# Side-chain replacements in a minibinder against very short patch repair endonuclease

The target is very short patch repair endonuclease from Actinomycetes: MKRDPQVTSKIMSAVRHTGTRPEMALRRELHKRGLRFRVSTNLFGKPDIVFGPARVACFVDGDRWHGNGWRTRGYKSFEEEFRHANSDFWMKKISRNMRRDAQVTQALTSEGWKVIRVWASDVERDVVSAADRVELAVRGRREDIGR

The starting minibinder is: SKEMEAKRELNDIIVELIEEVSGDEDVIEHVYNMSLKNLIKVAKKLTKILIDYMKENGVDPFFAKMAKKLIDFMKKNGISLDFLN

Predicted complex (target, then binder):
Amino acid sequence: MKRDPQVTSKIMSAVRHTGTRPEMALRRELHKRGLRFRVSTNLFGKPDIVFGPARVACFVDGDRWHGNGWRTRGYKSFEEEFRHANSDFWMKKISRNMRRDAQVTQALTSEGWKVIRVWASDVERDVVSAADRVELAVRGRREDIGR
Amino acid sequence: SKEMEAKRELNDIIVELIEEVSGDEDVIEHVYNMSLKNLIKVAKKLTKILIDYMKENGVDPFFAKMAKKLIDFMKKNGISLDFLN
């Protein structure tokens, strides 16, 4: 052990318990609107929010790890964020995540799911607009399937 | 913008500390998703934790460096240090 476990625990707790996670904020807003969904499913890609009857799957993507970090950190492109320093490892990791995200979206779409991806930063900024987008998809799918 | 730069600076400081003590990727992602307001709250909590720890246990060079970075950030951005009294 490199560090005293008690101080490590205090440090980690201070971070974990500050702020509301974006996916929780979105779930609360959708719940307030009377929408019913599941959050712990075995659906491919493990979406954060699943509407089974409407076949809508929603992901709340963390900006840094899913390729939007450059915008939220003030760079002009994904490549500019990592142009310097020892960034090759992180660039490859994030690029792999982006490829997996695309694969998951494609697979779910080919199986008849409507896939909604929202940035965590967009949810933090305006949860109402994020929830509007999800709600429109769910209500549109209910009409399409005759539900 | 100055808000984006401040957020990036705090993200980098706090993530460096988390990587040293844990490396938990879920916690690191949580830091990147925080508003500047919440990052400042975390910065204040962490500064006090590090200083209190070193008062009790002697100076740790890494924790001293991290506390200095957080304090310098708060001074540069006009944030009161009264929480340390």
């Amino acid at each position: 052990m490199k560090r005293d476990p008690q101080v490590t625990s205090k440090i980690m707790s201070a971070v974990r318990h500050t702020g509301t996670r974006p996916e929780m904020a979105l779930r609360r807003e959708l719940h307030k609107r009377g929408l019913r969904f599941r959050v712990s499913t075995n659906l491919f890609g493990k979406p954060d929010i699943v509407f089974g009857p409407a076949r809508v799957a929603c992901f709340v993507d963390g900006d840094r790890w899913h390729g939007n970090g450059w915008r939220t950190r003030g760079y002009k492109s994904f490549e500019e964020e990592f142009r310097h320093a020892n960034s090759d490892f992180w660039m490859k990791k994030i690029s792999r995540n982006m490829r997996r995200d695309a694969q998951v979206t494609q697979a779910l779409t080919s199986e008849g799911w409507k896939v909604i991806r929202v940035w965590a930063s967009d949810v933090e900024r305006d949860v109402v607009s994020a929830a509007d987008r999800v709600e429109l998809a769910v209500r549109g799918r209910r009409e399409d399937i005759g539900r | 913008s100055k808000e984006m730069e401040a957020k990036r600076e705090l993200n980098d400081i706090i993530v460096e500390l988390i990587e040293e003590v844990s490396g938990d990727e879920d916690v690191i992602e949580h830091v990147y998703n925080m508003s500047l307001k919440n990052l400042i709250k975390v910065a204040k909590k962490l500064t006090k934790i590090l200083i209190d720890y070193m008062k009790e246990n002697g100076v740790d060079p890494f924790f001293a460096k991290m506390a200095k970075k957080l304090i310098d950030f708060m001074k540069k951005n006009g944030i009161s240090l009264d929480f340390l009294n």

Every structure and binding outcome here comes from prediction, not measurement.

1. We begin with Met34Lys + Tyr53Phe in the binder, and predicted binding is essentially unchanged. Methionine rests against the target's Val15 and Thr18; lysine hydrogen-bonds to their backbone, while the binder's His30 stops doing so. Phenylalanine keeps tyrosine's contacts with target Asp4 and Val7, suggesting the hydroxyl is dispensable. The starting sequence remains our working design, the base for each mutant until one improves on it.

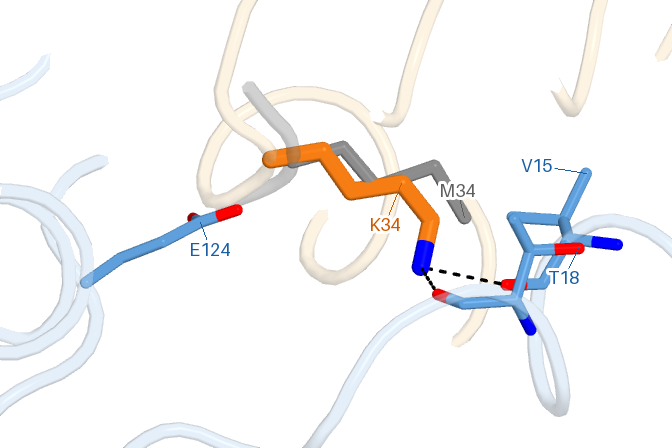
Met34Lys near target Val15, Thr18 and Glu124, with the old side chain gray, the new one orange and target residues blue. Dashes in these pictures mark polar contacts in a single prediction; the text follows the consensus of the predictions, so the two can differ.

2. Ser22Phe + Asp26Glu leaves expected affinity about the same, so neither is kept. The larger loop residue at 22 still touches target Met12, and the longer acid preserves the salt bridge to target Arg21.

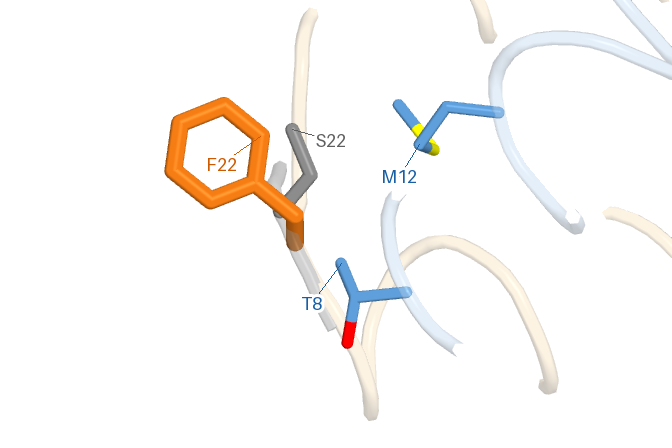
Ser22Phe beside target Thr8 and Met12.

3. Asp24Pro + Phe63Tyr is about as likely to bind, by the model, and is set aside. Proline gives up the loop's salt bridge to target Arg16, but the binder's Asp26 picks it up, perhaps compensating. Tyrosine stays against target Arg3 and Val7 while losing Ile11.

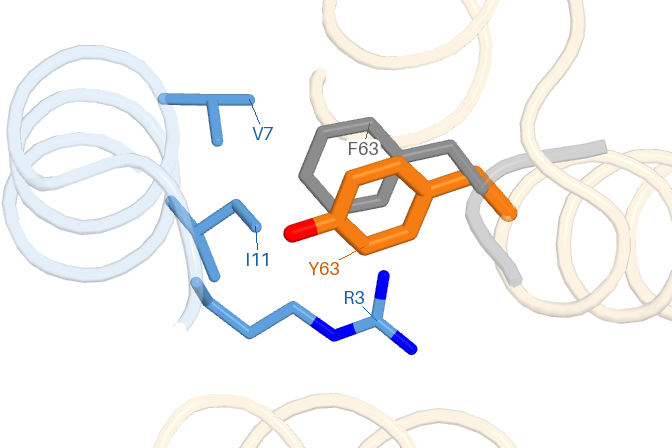
Phe63Tyr with target Arg3, Val7 and Ile11.

4. With Asn11Gln + His30Arg, predicted binding is improved, and this becomes the working design. In helix 1, asparagine has no steady partner, whereas the longer glutamine hydrogen-bonds to target Arg73. In helix 2, arginine shifts histidine's hydrogen bonds from the backbone of target Val15 and Thr18 to that of Thr18 and Gly19, despite the like charge of target Arg21 nearby. Extra reach may help at either position.

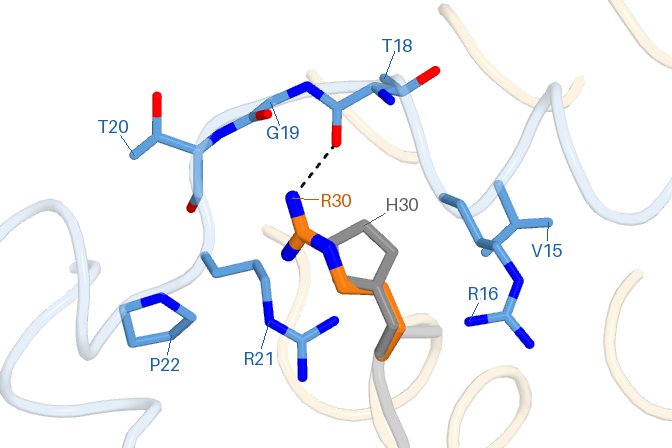
His30Arg among target Val15, Thr18, Gly19 and Arg21.

5. Arg8Met + Ile49Leu is expected to be a weaker binder and is dropped. Methionine still lies against target Arg73 and Tyr75 but cannot supply arginine's hydrogen bond to the Arg73 backbone. That loss seems the likelier cause, since leucine retains the contacts with target Lys10 and Ile11.

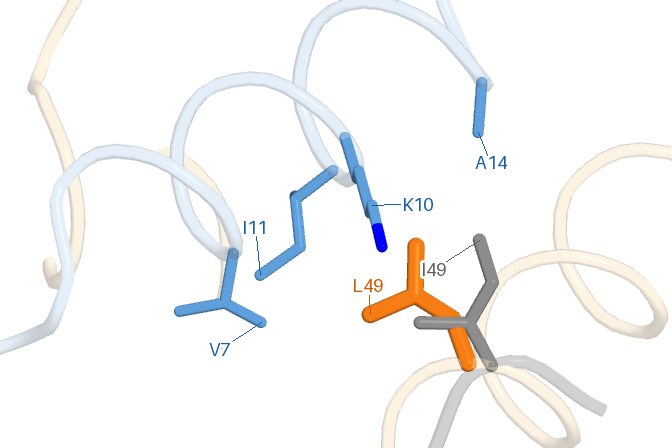
Ile49Leu facing target Lys10 and Ile11.

6. Lys45Met + Ile49Glu makes little difference to predicted binding, and the working design stands. Methionine keeps target Ala14 but loses the hydrogen bond to Thr18; glutamate keeps target Lys10 but leaves Ile11. This stretch of helix 3 appears tolerant.

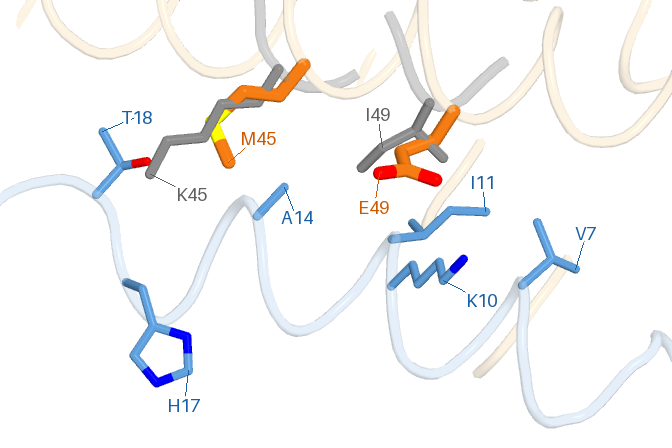
Lys45Met + Ile49Glu near target Lys10, Ile11, Ala14 and Thr18.

7. For Leu17Phe + Val27Leu, the complex's predicted stability is roughly unchanged, and we keep neither. Position 17 still meets target Ile11, and position 27 still meets target Met12, Val15 and Arg16. Larger hydrophobic groups seem to fit without adding anything.

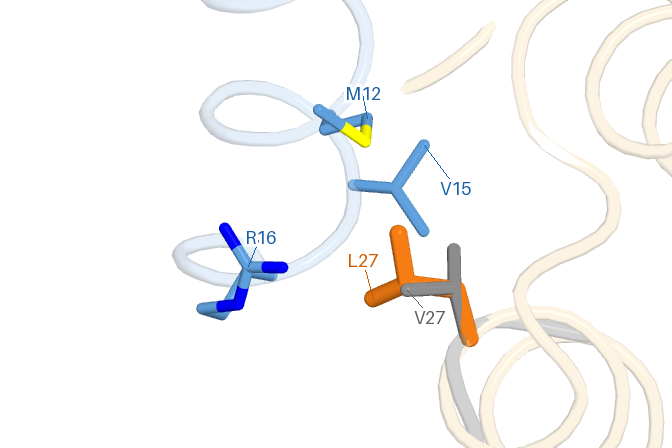
Val27Leu against target Met12, Val15 and Arg16.

8. Arg30Glu + Lys45Phe is predicted to destabilize the complex and is discarded. Glutamate forms a salt bridge with target Arg16 but cannot donate arginine's hydrogen bonds to the Thr18 and Gly19 backbone. Phenylalanine loses lysine's bond to target Thr18, but that loss is tolerated in mutant 6, which points toward position 30.

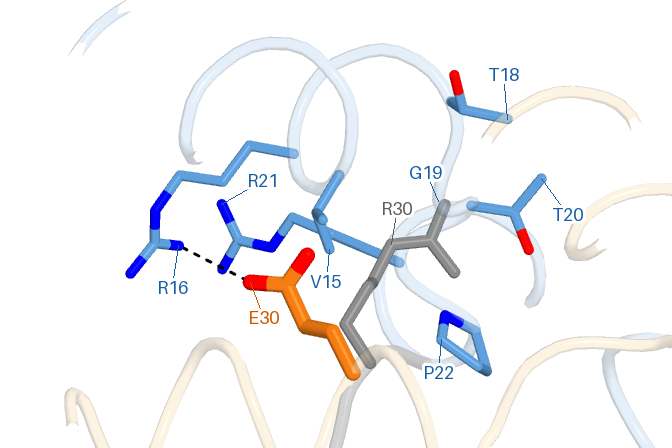
Arg30Glu with target Arg16, Thr18, Gly19 and Arg21.

9. Glu25Asp + Ile28Glu is expected to reduce affinity, so we leave it behind. Aspartate pairs with target Lys93 and now Arg96, yet position 25 loses its backbone hydrogen bond to target Trp65. Glutamate at 28 gives up isoleucine's contact with that same tryptophan. An added salt bridge apparently cannot offset these losses and a looser hold of helix 1 on target Arg73.

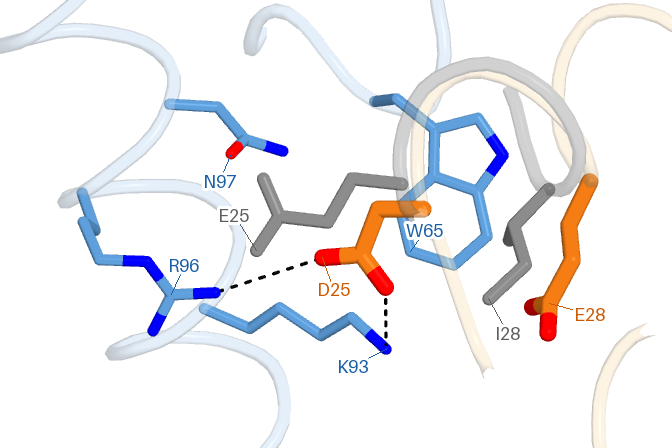
Glu25Asp + Ile28Glu near target Trp65, Lys93 and Arg96.

10. Arg8Trp + Leu46Tyr is less likely to bind, by the model, and is not kept. Tryptophan, like methionine earlier, loses the hydrogen bond to the target's Arg73 backbone. Tyrosine adds a bond to the backbone of target Ile11, which leucine only touches, but the binder's Arg30 loses its bonds to target Thr18 and Gly19. Either replacement could be responsible.

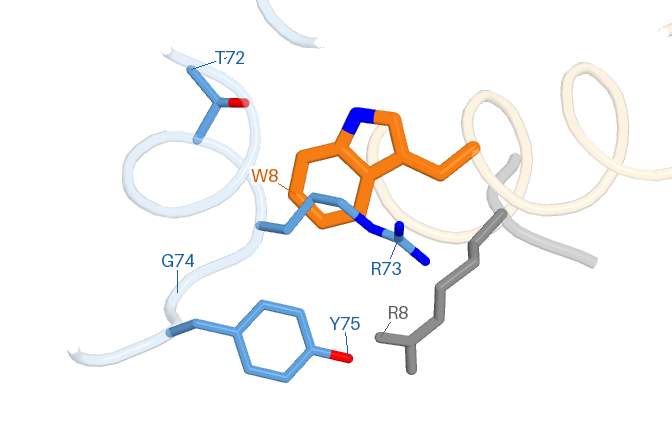
Arg8Trp beside target Thr72, Arg73 and Tyr75.

11. Asn33Thr + Leu46Asp is expected to be a stronger binder, and both replacements enter the working design. Threonine stays against target Ala120 and trades asparagine's bond to the Asp63 backbone for contact with Pro22; the binder's Glu29 now bonds to that backbone instead. Aspartate only grazes target Ile11 and Ala14, where leucine sits against Ile11. These contacts do not clearly explain the gain.

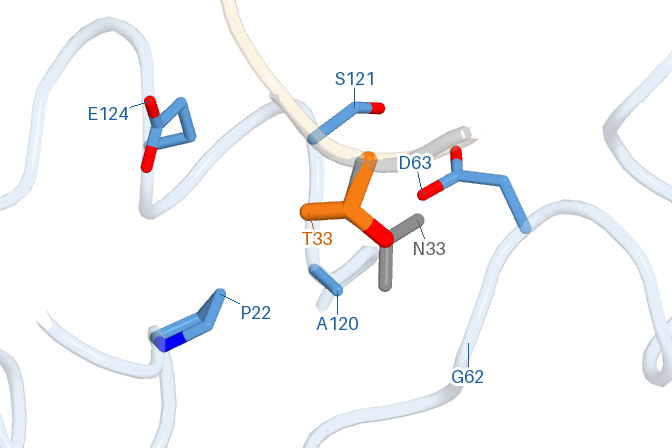
Asn33Thr among target Pro22, Asp63 and Ala120.

12. With Leu17Phe + Glu25Asp, predicted binding is reduced, and neither is retained. Phenylalanine still touches target Ile11. The shorter acid keeps the salt bridge to target Lys93 but again loses the backbone hydrogen bond to Trp65. Since Leu17Phe is tolerated in mutant 7, aspartate is the likelier culprit.

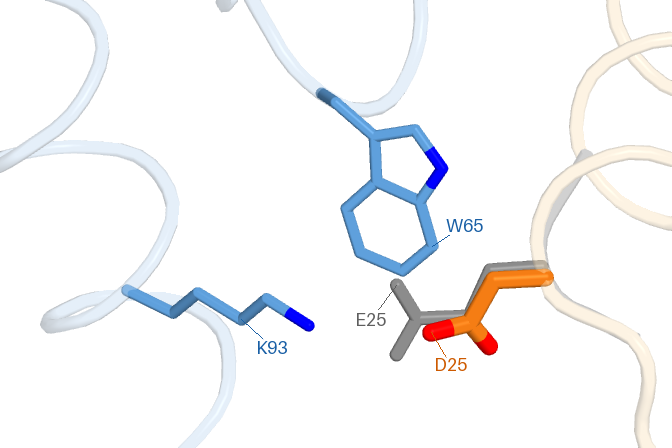
Glu25Asp with target Trp65 and Lys93.

13. Met4Leu + Thr33Ser is predicted to stabilize the complex and becomes the working design. Leucine keeps target Arg73 and Gly74 while releasing Thr72. Serine leaves target Pro22 but hydrogen-bonds to Asp63 through both its backbone and side chain, and the binder's Ser35 regains a bond to target Glu124. The smaller residue may place its hydroxyl better, though its effect is not isolated.

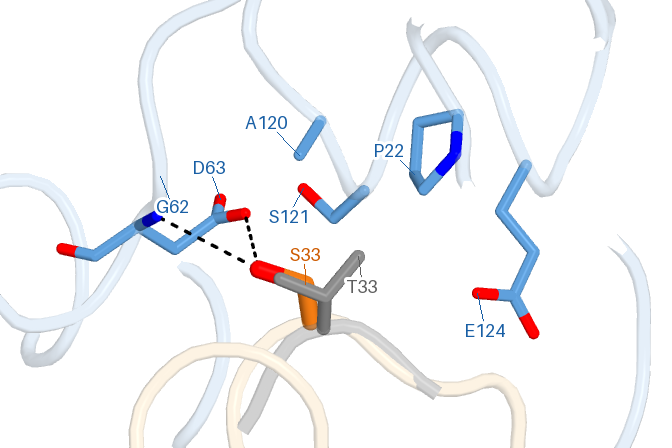
Thr33Ser near target Pro22, Asp63, Ala120 and Glu124.

14. Val27Glu + Tyr32Trp is expected to reduce affinity sharply and is rejected. Glutamate keeps target Arg16 but loses valine's contacts with Met12 and Val15, plausibly because a charge suits that hydrophobic patch poorly. Tryptophan retains target Arg64 and Arg73 and adds Gly69, yet its bulk may also contribute: the binder's Glu25 and Glu29 lose hydrogen bonds to target Trp65 and Arg64, respectively.

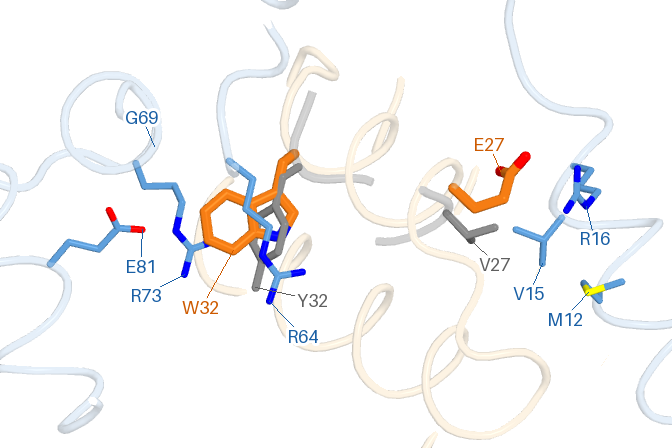
Val27Glu + Tyr32Trp with target Met12, Val15, Arg16, Arg64, Gly69 and Arg73.

15. Asp12Phe + Tyr53Arg is much less likely to bind, by the model, so the working design stays. Phenylalanine forfeits the salt bridge to target Arg73 and finds no steady partner, and the binder's Gln11 lets go of Arg73 too. Arginine at 53 remains by target Val7 and forms a salt bridge with Asp4. The losses at Arg73 offer an explanation, although removing the ring at 53 may also matter.

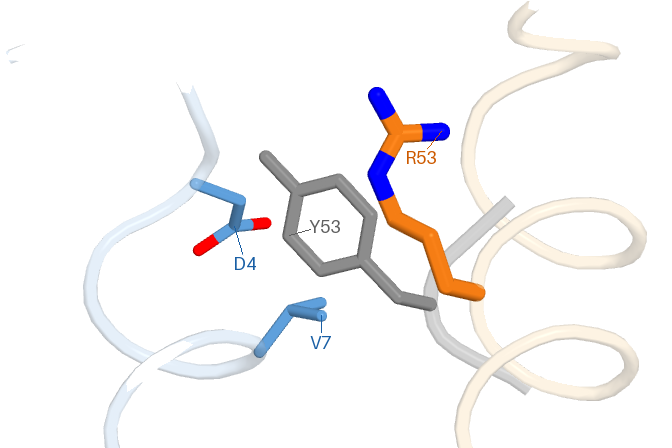
Tyr53Arg facing target Asp4 and Val7.

16. Arg30His + Asp46Leu restores two starting residues, and predicted binding is reduced, so arginine and aspartate stay. Histidine bonds to the backbone of target Val15 and Thr18, and leucine recovers target Ile11. Elsewhere, the binder's Ser33 loses its bond to the target's Asp63 side chain, and binder Val31 leaves target Val15. The cost may therefore be indirect.

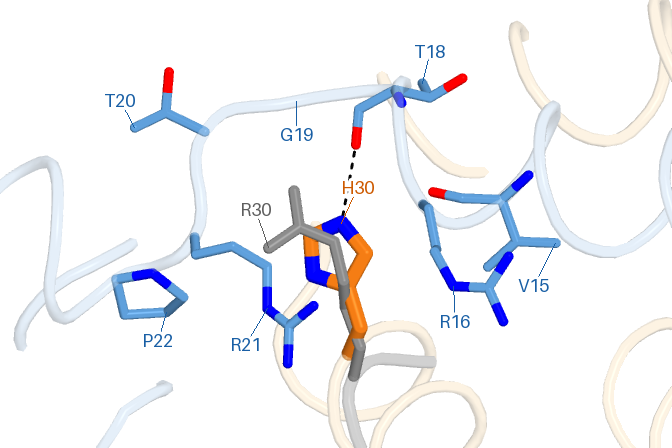
Arg30His among target Val15, Arg16, Thr18 and Arg21.

17. Met34Asn + Tyr53Ile is expected to be a far weaker binder and is dropped. Beforehand, methionine covers target Val15 and Thr18, and tyrosine covers target Asp4 and Val7. The mutant cannot be placed reliably on the target, so no new contacts explain the result. Comparison with mutant 1 suggests that length at 34, a ring at 53, or both are important.

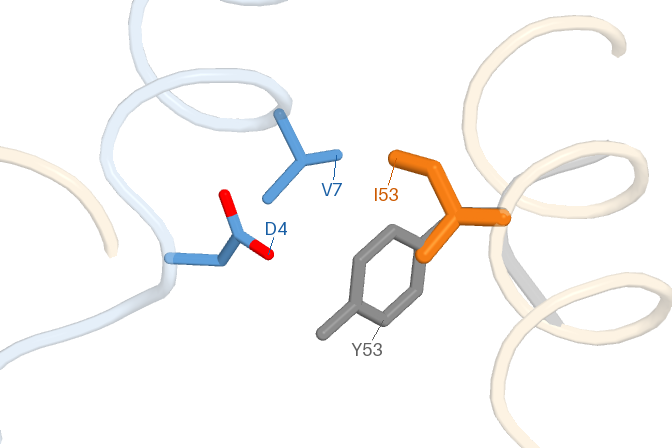
Tyr53Ile laid onto the working design's pose, beside target Asp4 and Val7.

18. Glu29Thr + Phe63Arg is predicted to destabilize the complex greatly and is not adopted. Glutamate hydrogen-bonds along the backbone of target Asp63, Arg64 and Trp65, whereas the shorter threonine reaches only Trp65. Arginine abandons phenylalanine's place on target Arg3 and Val7 for Met1, possibly through charge repulsion, and the binder's Glu20 loses its salt bridge to target Arg3. Both sites may contribute.

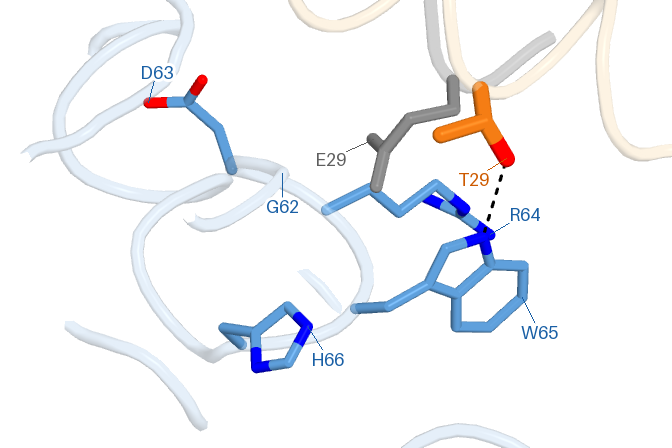
Glu29Thr along target Asp63, Arg64 and Trp65.

The best design overall is mutant 13, which carries Met4Leu + Asn11Gln + His30Arg + Asn33Ser + Leu46Asp and has greatly improved predicted binding over the start. Its sequence is: SKELEAKRELQDIIVELIEEVSGDEDVIERVYSMSLKNLIKVAKKDTKILIDYMKENGVDPFFAKMAKKLIDFMKKNGISLDFLN

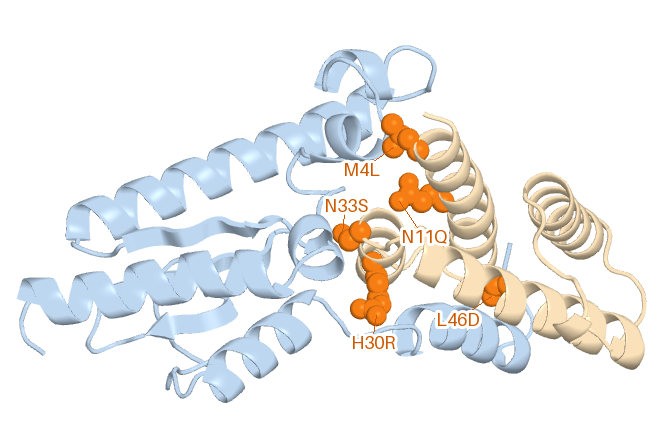
The whole final complex, with the target pale blue, the binder pale orange and side chains that differ from the start as orange spheres.

So what does this target want? Because replacements come in pairs, the preferences at single positions are inferences. The predictions favor a hydrophobic center, with binder Leu17, Ile18, Val21, Val27 and Met34 covering target Ile11, Met12 and Val15. Beside it, they favor aromatic rings at binder positions 53 and 63, against target Val7.

Around that center, they favor polar side chains of suitable reach. Binder Arg8, Gln11 and Asp12 hold target Arg73. Binder Glu25, Glu29 and a small Ser33 engage the target loop from Asp63 to Trp65, while binder Arg30 donates to the target's Thr18 backbone. Binder positions 22, 45 and 49 appear more permissive, and 46 need not be hydrophobic.

The predictions disfavor mutants that put a charge at binder position 27, shorten the acid at 25, replace Glu29 or Arg30, remove the rings at 53 or 63, or strip polar partners from target Arg73. A new salt bridge does not rescue predicted binding in mutants that give up these contacts.